Scientist: The target is a 5-nitroimidazole antibiotic resistance protein from Bacillota: MRKMRLAKREIQEKKRLMEILEQAKVLRIGTMDQDGIYIVPVNYGYSWEEGEPLRFYIHSAKEGRKVQAFAAREDVGFELDLEQGVIRGTYTCSYSYAYQSITGTGKIRLLENREEKEHGLSRIMEHMAPEAELSFSPDMLQAVNVYCLETVSFRGKERKPKKTEEEEKTDDQS

The starting minibinder is: EHVMGVSTTGFTPAEQRELRNQAAFVRVIAMLADEDEEGTVRELERIFRRTVRRFRARQAARQ

The predicted pose of the binder on its target:
């Protein structure tokens, strides 16, 4: 088991992790096919009910490289993040980069059951298009693929902006 | 009155609701679609048009 370097960089509180999940819009799923390592950026929905694993939901076309990759290999990695940007130090020409991320592993599967597909699409729409009011026709459901990525493990991380020497002095006085 | 450019005058309230639901689904998937989903959006539009044709046939049979 690999430990995160210094526990102070890990985000452990569920409330903070959910804030990241709610604000991020792109999930990056890592998989492998015959052409090598393949990373797929997708929009997503999620669920994280009491006593259940964190799950992601994505939609896709019914064919394509990711469809074939997911059918061949359920084990995937994933990442999402919120970036604060590059911060340049004025005194020492230092650079820093502030971000919050969630990384992990999970198992991805195609949802074939109508009720599961509707649930997954609802989670995607709630996250990506919350003003939409949807109900689902069988013909329309059959035209899209919906996947559930059930997480096996994940960790939240953050790197906070460095303060300048001037900011550190003012913060100490306040 | 119009759903994706189709007049729904003369359809039942249930038929009108179904067309509005289908149009909303098409709109949301089209908004979220990436380039490999363009075919998917066209398929959804075809399903909507097929549903309109079915409802028009029902309307004609009621008259």
């Amino acid at each position: 088991m690999r430990k995160m370097r210094l526990a102070k960089r890990e985000i452990q509180e569920k409330k903070r992790l959910m804030e990241i999940l709610e604000q991020a819009k792109v999930l990056r799923i890592g998989t492998m096919d015959q052409d090598g390592i393949y990373i797929v950026p997708v929009n997503y929905g999620y669920s994280w009910e009491e006593g259940e694993p964190l799950r992601f939901y994505i939609h896709s076309a019914k064919e394509g490289r990711k469809v074939q990759a997911f059918a061949a290999r359920e084990d995937v990695g994933f990442e999402l993040d919120l970036e604060q940007g590059v911060i340049r130090g004025t005194y020492t020409c230092s650079y820093s980069y502030a971000y919050q991320s969630i990384t992990g592993t999970g198992k991805i599967r195609l949802l074939e059951n109508r009720e599961e597909k509707e649930h997954g699409l609802s989670r995607i729409m709630e996250h990506m298009a919350p003003e939409a009011e949807l109900s689902f026709s069988p013909d329309m459901l059959q035209a899209v693929n919906v996947y559930c990525l059930e997480t096996v493990s994940f960790r939240g991380k953050e790197r906070k902006p460095k303060k300048t020497e001037e900011e550190e002095k003012t913060d100490d006085q306040s | 009155e119009h759903v994706m450019g189709v007049s729904t005058t003369g359809f039942t309230p249930a038929e009108q609701r179904e067309l509005r639901n289908q149009a909303a689904f098409v709109r949301v998937i089209a908004m979220l679609a990436d380039e490999d989903e363009e075919g998917t959006v066209r398929e959804l539009e075809r399903i909507f048009r097929r549903t309109v044709r079915r409802f028009r046939a029902r309307q004609a049979a009621r008259q």

Colleague: All structures and binding outcomes here are computational predictions, not assay results.

Scientist: Is D36→N, in the binder's second helix, neutral for binding?

Colleague: Yes, it is predicted to be neutral, so the start remains the working design. Asparagine gives up a salt bridge to target K66 and only grazes the neighbouring loop. Small gains elsewhere may compensate.

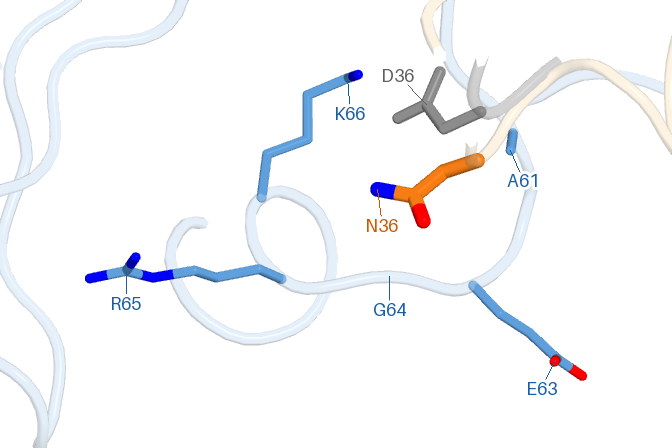
D36→N near target A61 and E63 to K66, with the old side chain gray, the new one orange and target residues blue. In every panel, a dashed line is a polar contact in that particular model; only those that persist from model to model count as bonds in the text.

Scientist: Does the D36→E variant hold the target more tightly?

Colleague: The prediction says yes, and it becomes the working design. Glutamate keeps the bridge to target K66, rests against G64 and hydrogen-bonds to the R65 backbone. Its extra carbon probably brings that loop within reach.

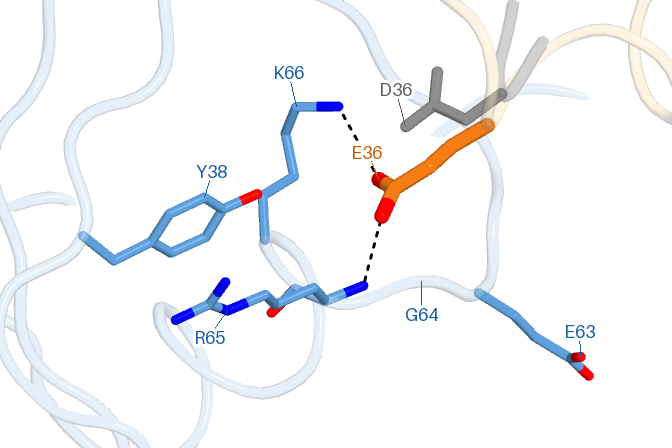
D36→E with target G64, R65 and K66.

Scientist: How does L32→E/E37→F affect the bound state?

Colleague: It is predicted to destabilise it. In the first helix, E32 gains hydrogen bonds to target N43 and H59 but loses leucine's contact with M128. F37, in the second, cannot keep glutamate's hydrogen bond to H59. Partly burying a charge may be costly, though either substitution could be responsible.

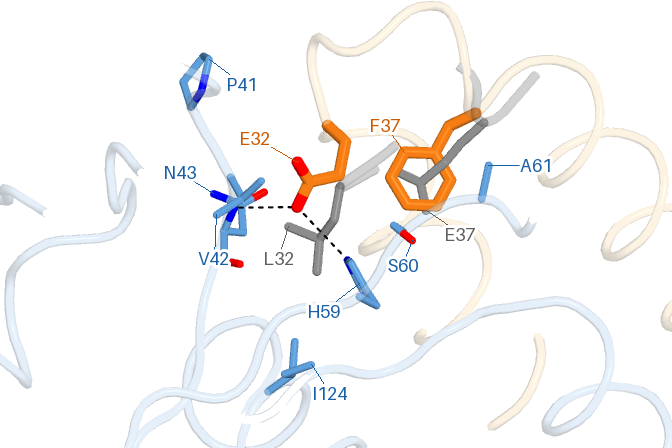
L32→E/E37→F with target N43, H59, S60 and A61.

Scientist: Does L32→M strengthen or weaken the complex?

Colleague: Neither, in the model, so leucine stays. Methionine is similarly hydrophobic, keeps the contacts with target N43, H59 and M128, and adds I124 without evident benefit.

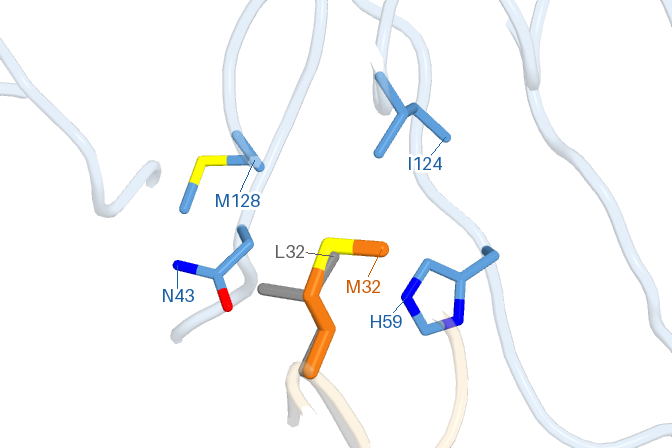
L32→M with target N43, H59, I124 and M128.

Scientist: Is L32→G/E37→D enhancing, neutral or detrimental for affinity?

Colleague: Enhancing, as computed, and both substitutions enter the working design. Glycine trades side-chain packing for a backbone hydrogen bond to target N43. D37 leaves H59 to bond with the A61 backbone and form a salt bridge with K66, while binder T40 settles against A61. Smaller residues may allow a closer approach, but the credit belongs to the pair.

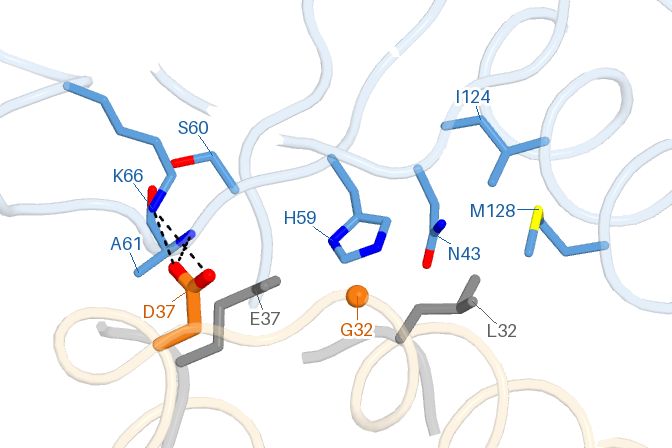
L32→G/E37→D with target N43, H59, A61 and K66.

Scientist: Can I order D37→Q/E43→M without worrying about losing binding?

Colleague: No, predicted binding drops sharply. Q37 keeps the hydrogen bond to target A61 and reaches H59, but is uncharged and loses the K66 bridge. M43, further along the second helix, touches target A143 as glutamate does. I suspect position 37, though this trial cannot separate the two.

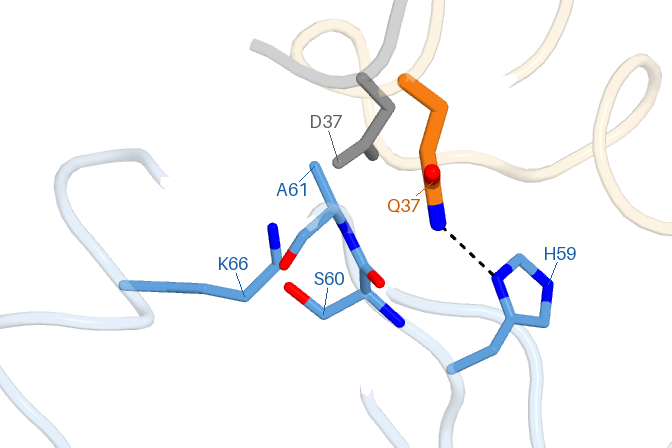
D37→Q with target H59, S60, A61 and K66.

Scientist: Is E36→K/R50→K a neutral change?

Colleague: No, it is predicted to be highly detrimental. K36 loses all of glutamate's hold on target G64 to K66, plausibly through repulsion from R65 and K66. Binder D37 also loses its bonds to A61 and K66. Later in that helix, K50 forms a salt bridge with target D139, which arginine only brushes in the working design, but that doesn't rescue the pair.

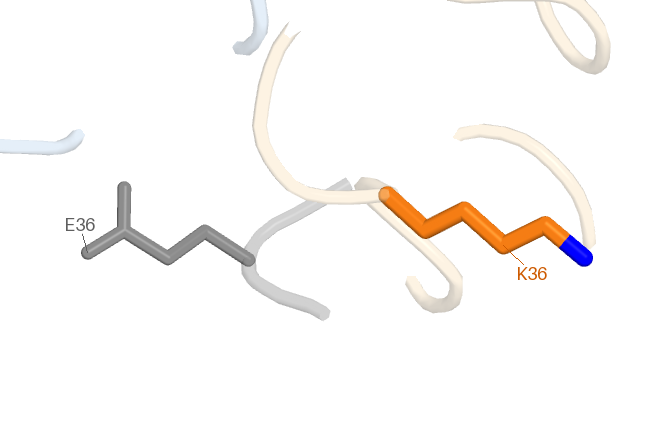
E36→K, with the old binder laid onto the new pose and no target residue close enough to draw.

Scientist: Does T9→E/D34→Q/E38→Q give a tighter grip?

Colleague: Seemingly yes, by the prediction, and all three join the working design. In the loop between the helices, Q34 swaps aspartate's bridge to target K66 for a hydrogen bond to the P41 backbone. Binder E36 gains a bond to the K66 backbone. Perhaps two acids serve that lysine better than three. Positions 9, in the opening loop, and 38, in the second helix, make no lasting contact before or after, so their share is unclear.

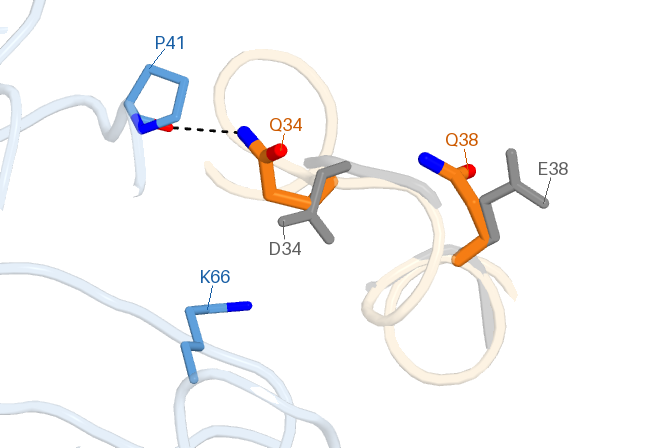
D34→Q/E38→Q with target P41 and K66.

Scientist: What does V28→A do to the bound state?

Colleague: The modelled complex is strongly destabilised. Valine, in the first helix, lies against target M125 and M128, whereas alanine reaches only M125. Trimming two methyl groups probably leaves a gap in a hydrophobic patch.

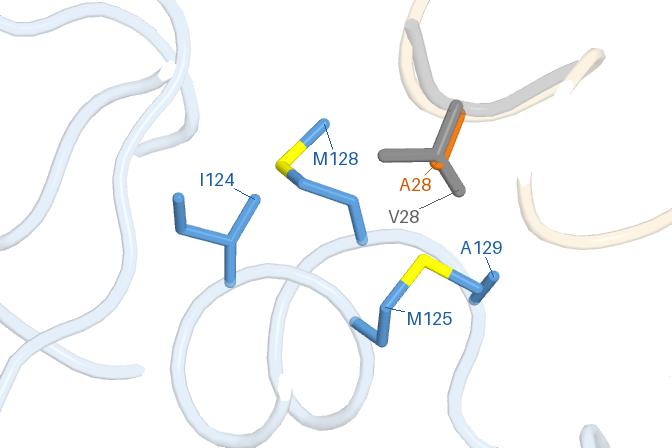
V28→A with target I124, M125, M128 and A129.

Scientist: Does N21→S/A24→S/D37→A strengthen or weaken the complex?

Colleague: It is predicted to weaken it greatly. In the first helix, S21 hydrogen-bonds to the backbone of target E133 and S135, residues asparagine rests against, and position 24 remains marginal. A37 loses both A61 and K66, and binder E36 loses part of its hold. The missing aspartate is the likeliest cause, though it isn't isolated.

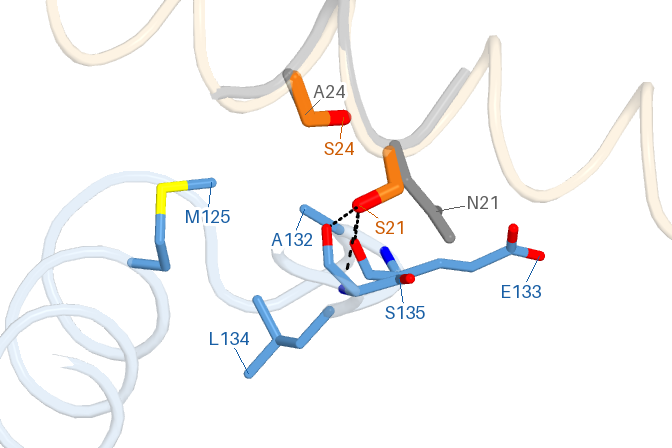
N21→S/A24→S with target M125, A132, E133 and S135.

Scientist: How would you classify D37→E for affinity?

Colleague: Very detrimental, according to the prediction. Glutamate keeps the bonds to target A61 and K66 and adds one to S60. However, binder E36 loses its packing against R65 and its bond to the K66 backbone. The longer side chain may dislodge its neighbour, so charge alone seems insufficient here.

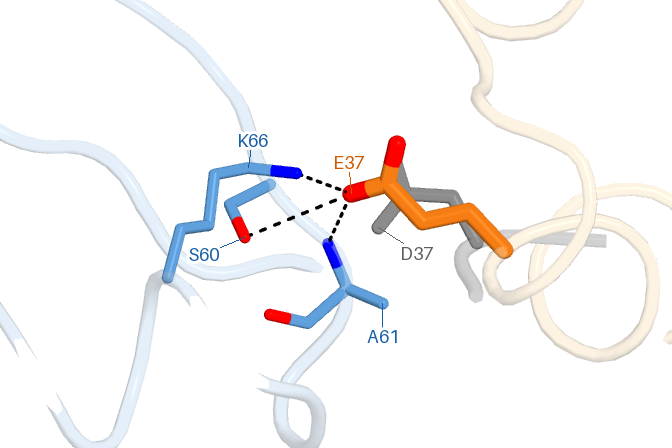
D37→E with target S60, A61 and K66.

Scientist: Could I order L44→N and expect to keep binding?

Colleague: No, binding is expected to fall steeply. Leucine, in the second helix, nestles against target M140 and A143. Asparagine hardly reaches them, and its polar amide probably suits that greasy surface poorly.

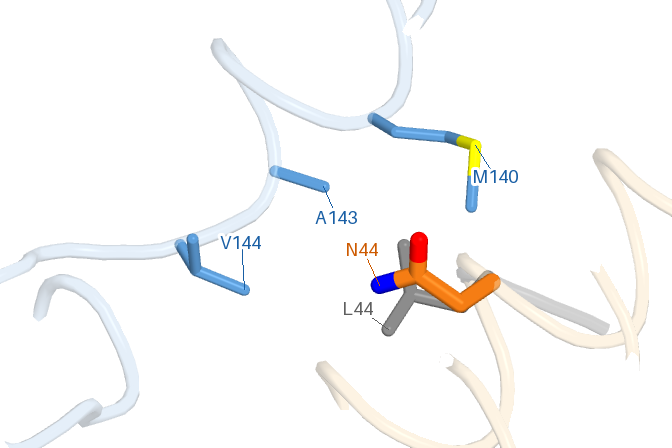
L44→N with target M140, A143 and V144.

Scientist: Is I29→R/M31→Q/E43→V neutral for binding?

Colleague: No, the computed loss is large. In the first helix, R29 keeps isoleucine's contact with target H59 and adds a bond to its backbone, while position 31 stays peripheral. V43 largely withdraws from target A143. Binder F25 and L44 lose contact with F136 and A143 respectively, suggesting disturbed hydrophobic packing that I can't assign to one substitution.

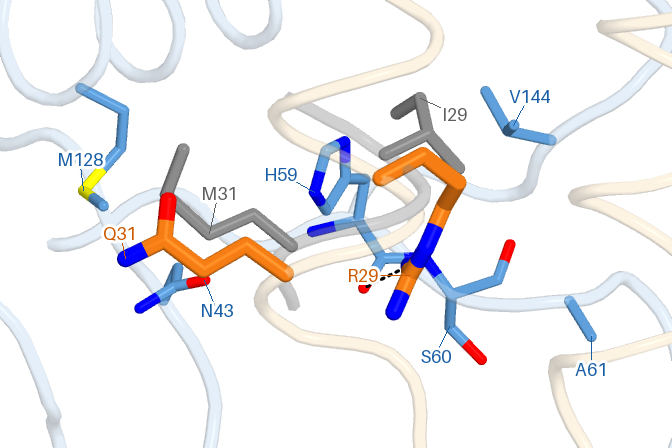
I29→R/M31→Q with target N43, H59 and M128.

Scientist: Does N21→K/F25→M/D37→W hold on more tightly?

Colleague: Seemingly not; the prediction is far worse, and the binder can't be placed reliably, so its new contacts are unknown. In the working design, N21 meets target E133 and S135, D37 holds A61 and K66, and the first helix's F25 sits among L121, F136, M140 and V144. Losing that ring and the aspartate could both matter.

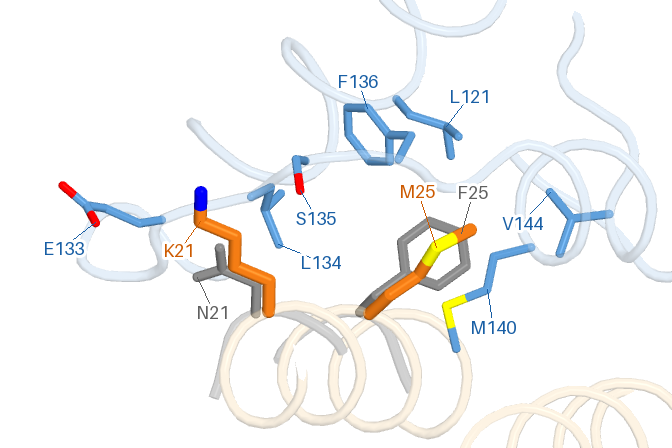
N21→K/F25→M with target L121, E133, S135, F136, M140 and V144.

Scientist: How would you characterise the impact of E36→D/D37→E?

Colleague: The bound state is markedly destabilised in the model. D36 keeps only the bridge to target K66, losing the loop's packing and backbone bonds. E37 retains A61 but turns toward H59 and loses K66. The charges are unchanged, so side-chain length appears to be what counts.

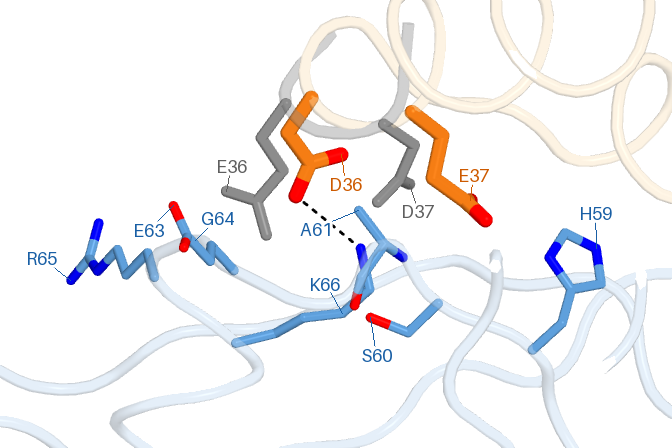
E36→D/D37→E with target H59, A61, G64, R65 and K66.

Scientist: Does A24→H strengthen or weaken the complex?

Colleague: It is predicted to do neither, so alanine stays. Alanine only skims target M125 and A132, while histidine leans on E131 and A132. Such contacts at the rim probably add little.

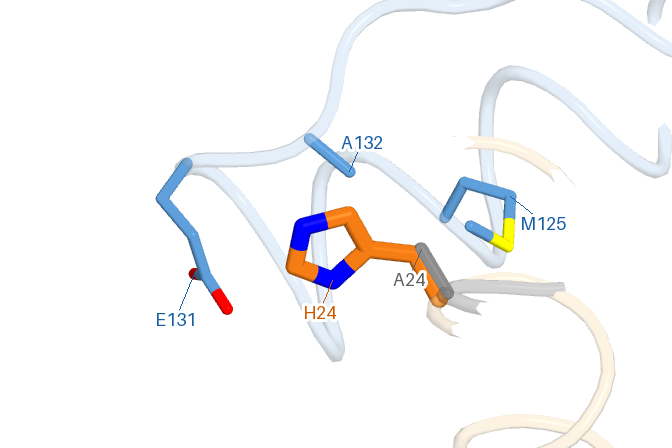
A24→H with target M125, E131 and A132.

Scientist: Which design comes out best overall?

Colleague: The one carrying T9→E/L32→G/D34→Q/D36→E/E37→D/E38→Q. It is predicted to bind far better than the start, with a confidently modelled interface: EHVMGVSTEGFTPAEQRELRNQAAFVRVIAMGAQEEDQGTVRELERIFRRTVRRFRARQAARQ

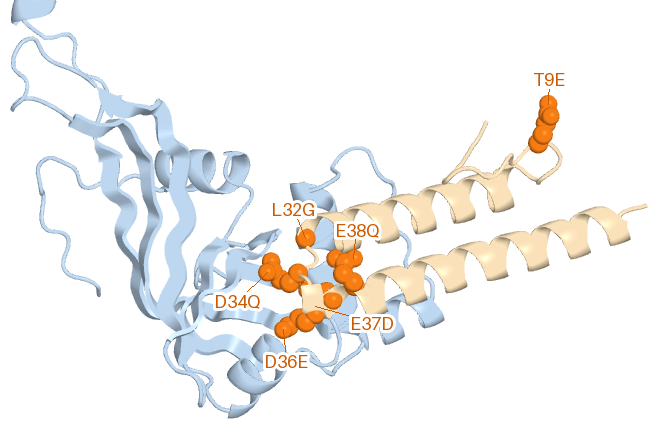
The final complex, with the target pale blue, the binder pale orange and side chains that differ from the start as orange spheres.

Scientist: What does this target want from a binder?

Colleague: The predictions favor two acids of the right lengths at the target's A61 to K66 stretch: glutamate at binder position 36 and aspartate at 37, both pairing with K66 and bonding to the target's backbone. They also favor hydrophobic side chains, with binder V28 on target M125 and M128, L44 on M140 and A143, and probably F25 among L121, F136, M140 and V144. Binder G32 and Q34 supply hydrogen bonds to target N43 and P41, though each is favored only alongside other substitutions.

They argue against shrinking V28, making L44 polar, lengthening D37 or exchanging the two acids. Less directly, they argue against lysine at 36 or an uncharged residue at 37. Extra contacts at the rim, as at position 24, bring no predicted gain.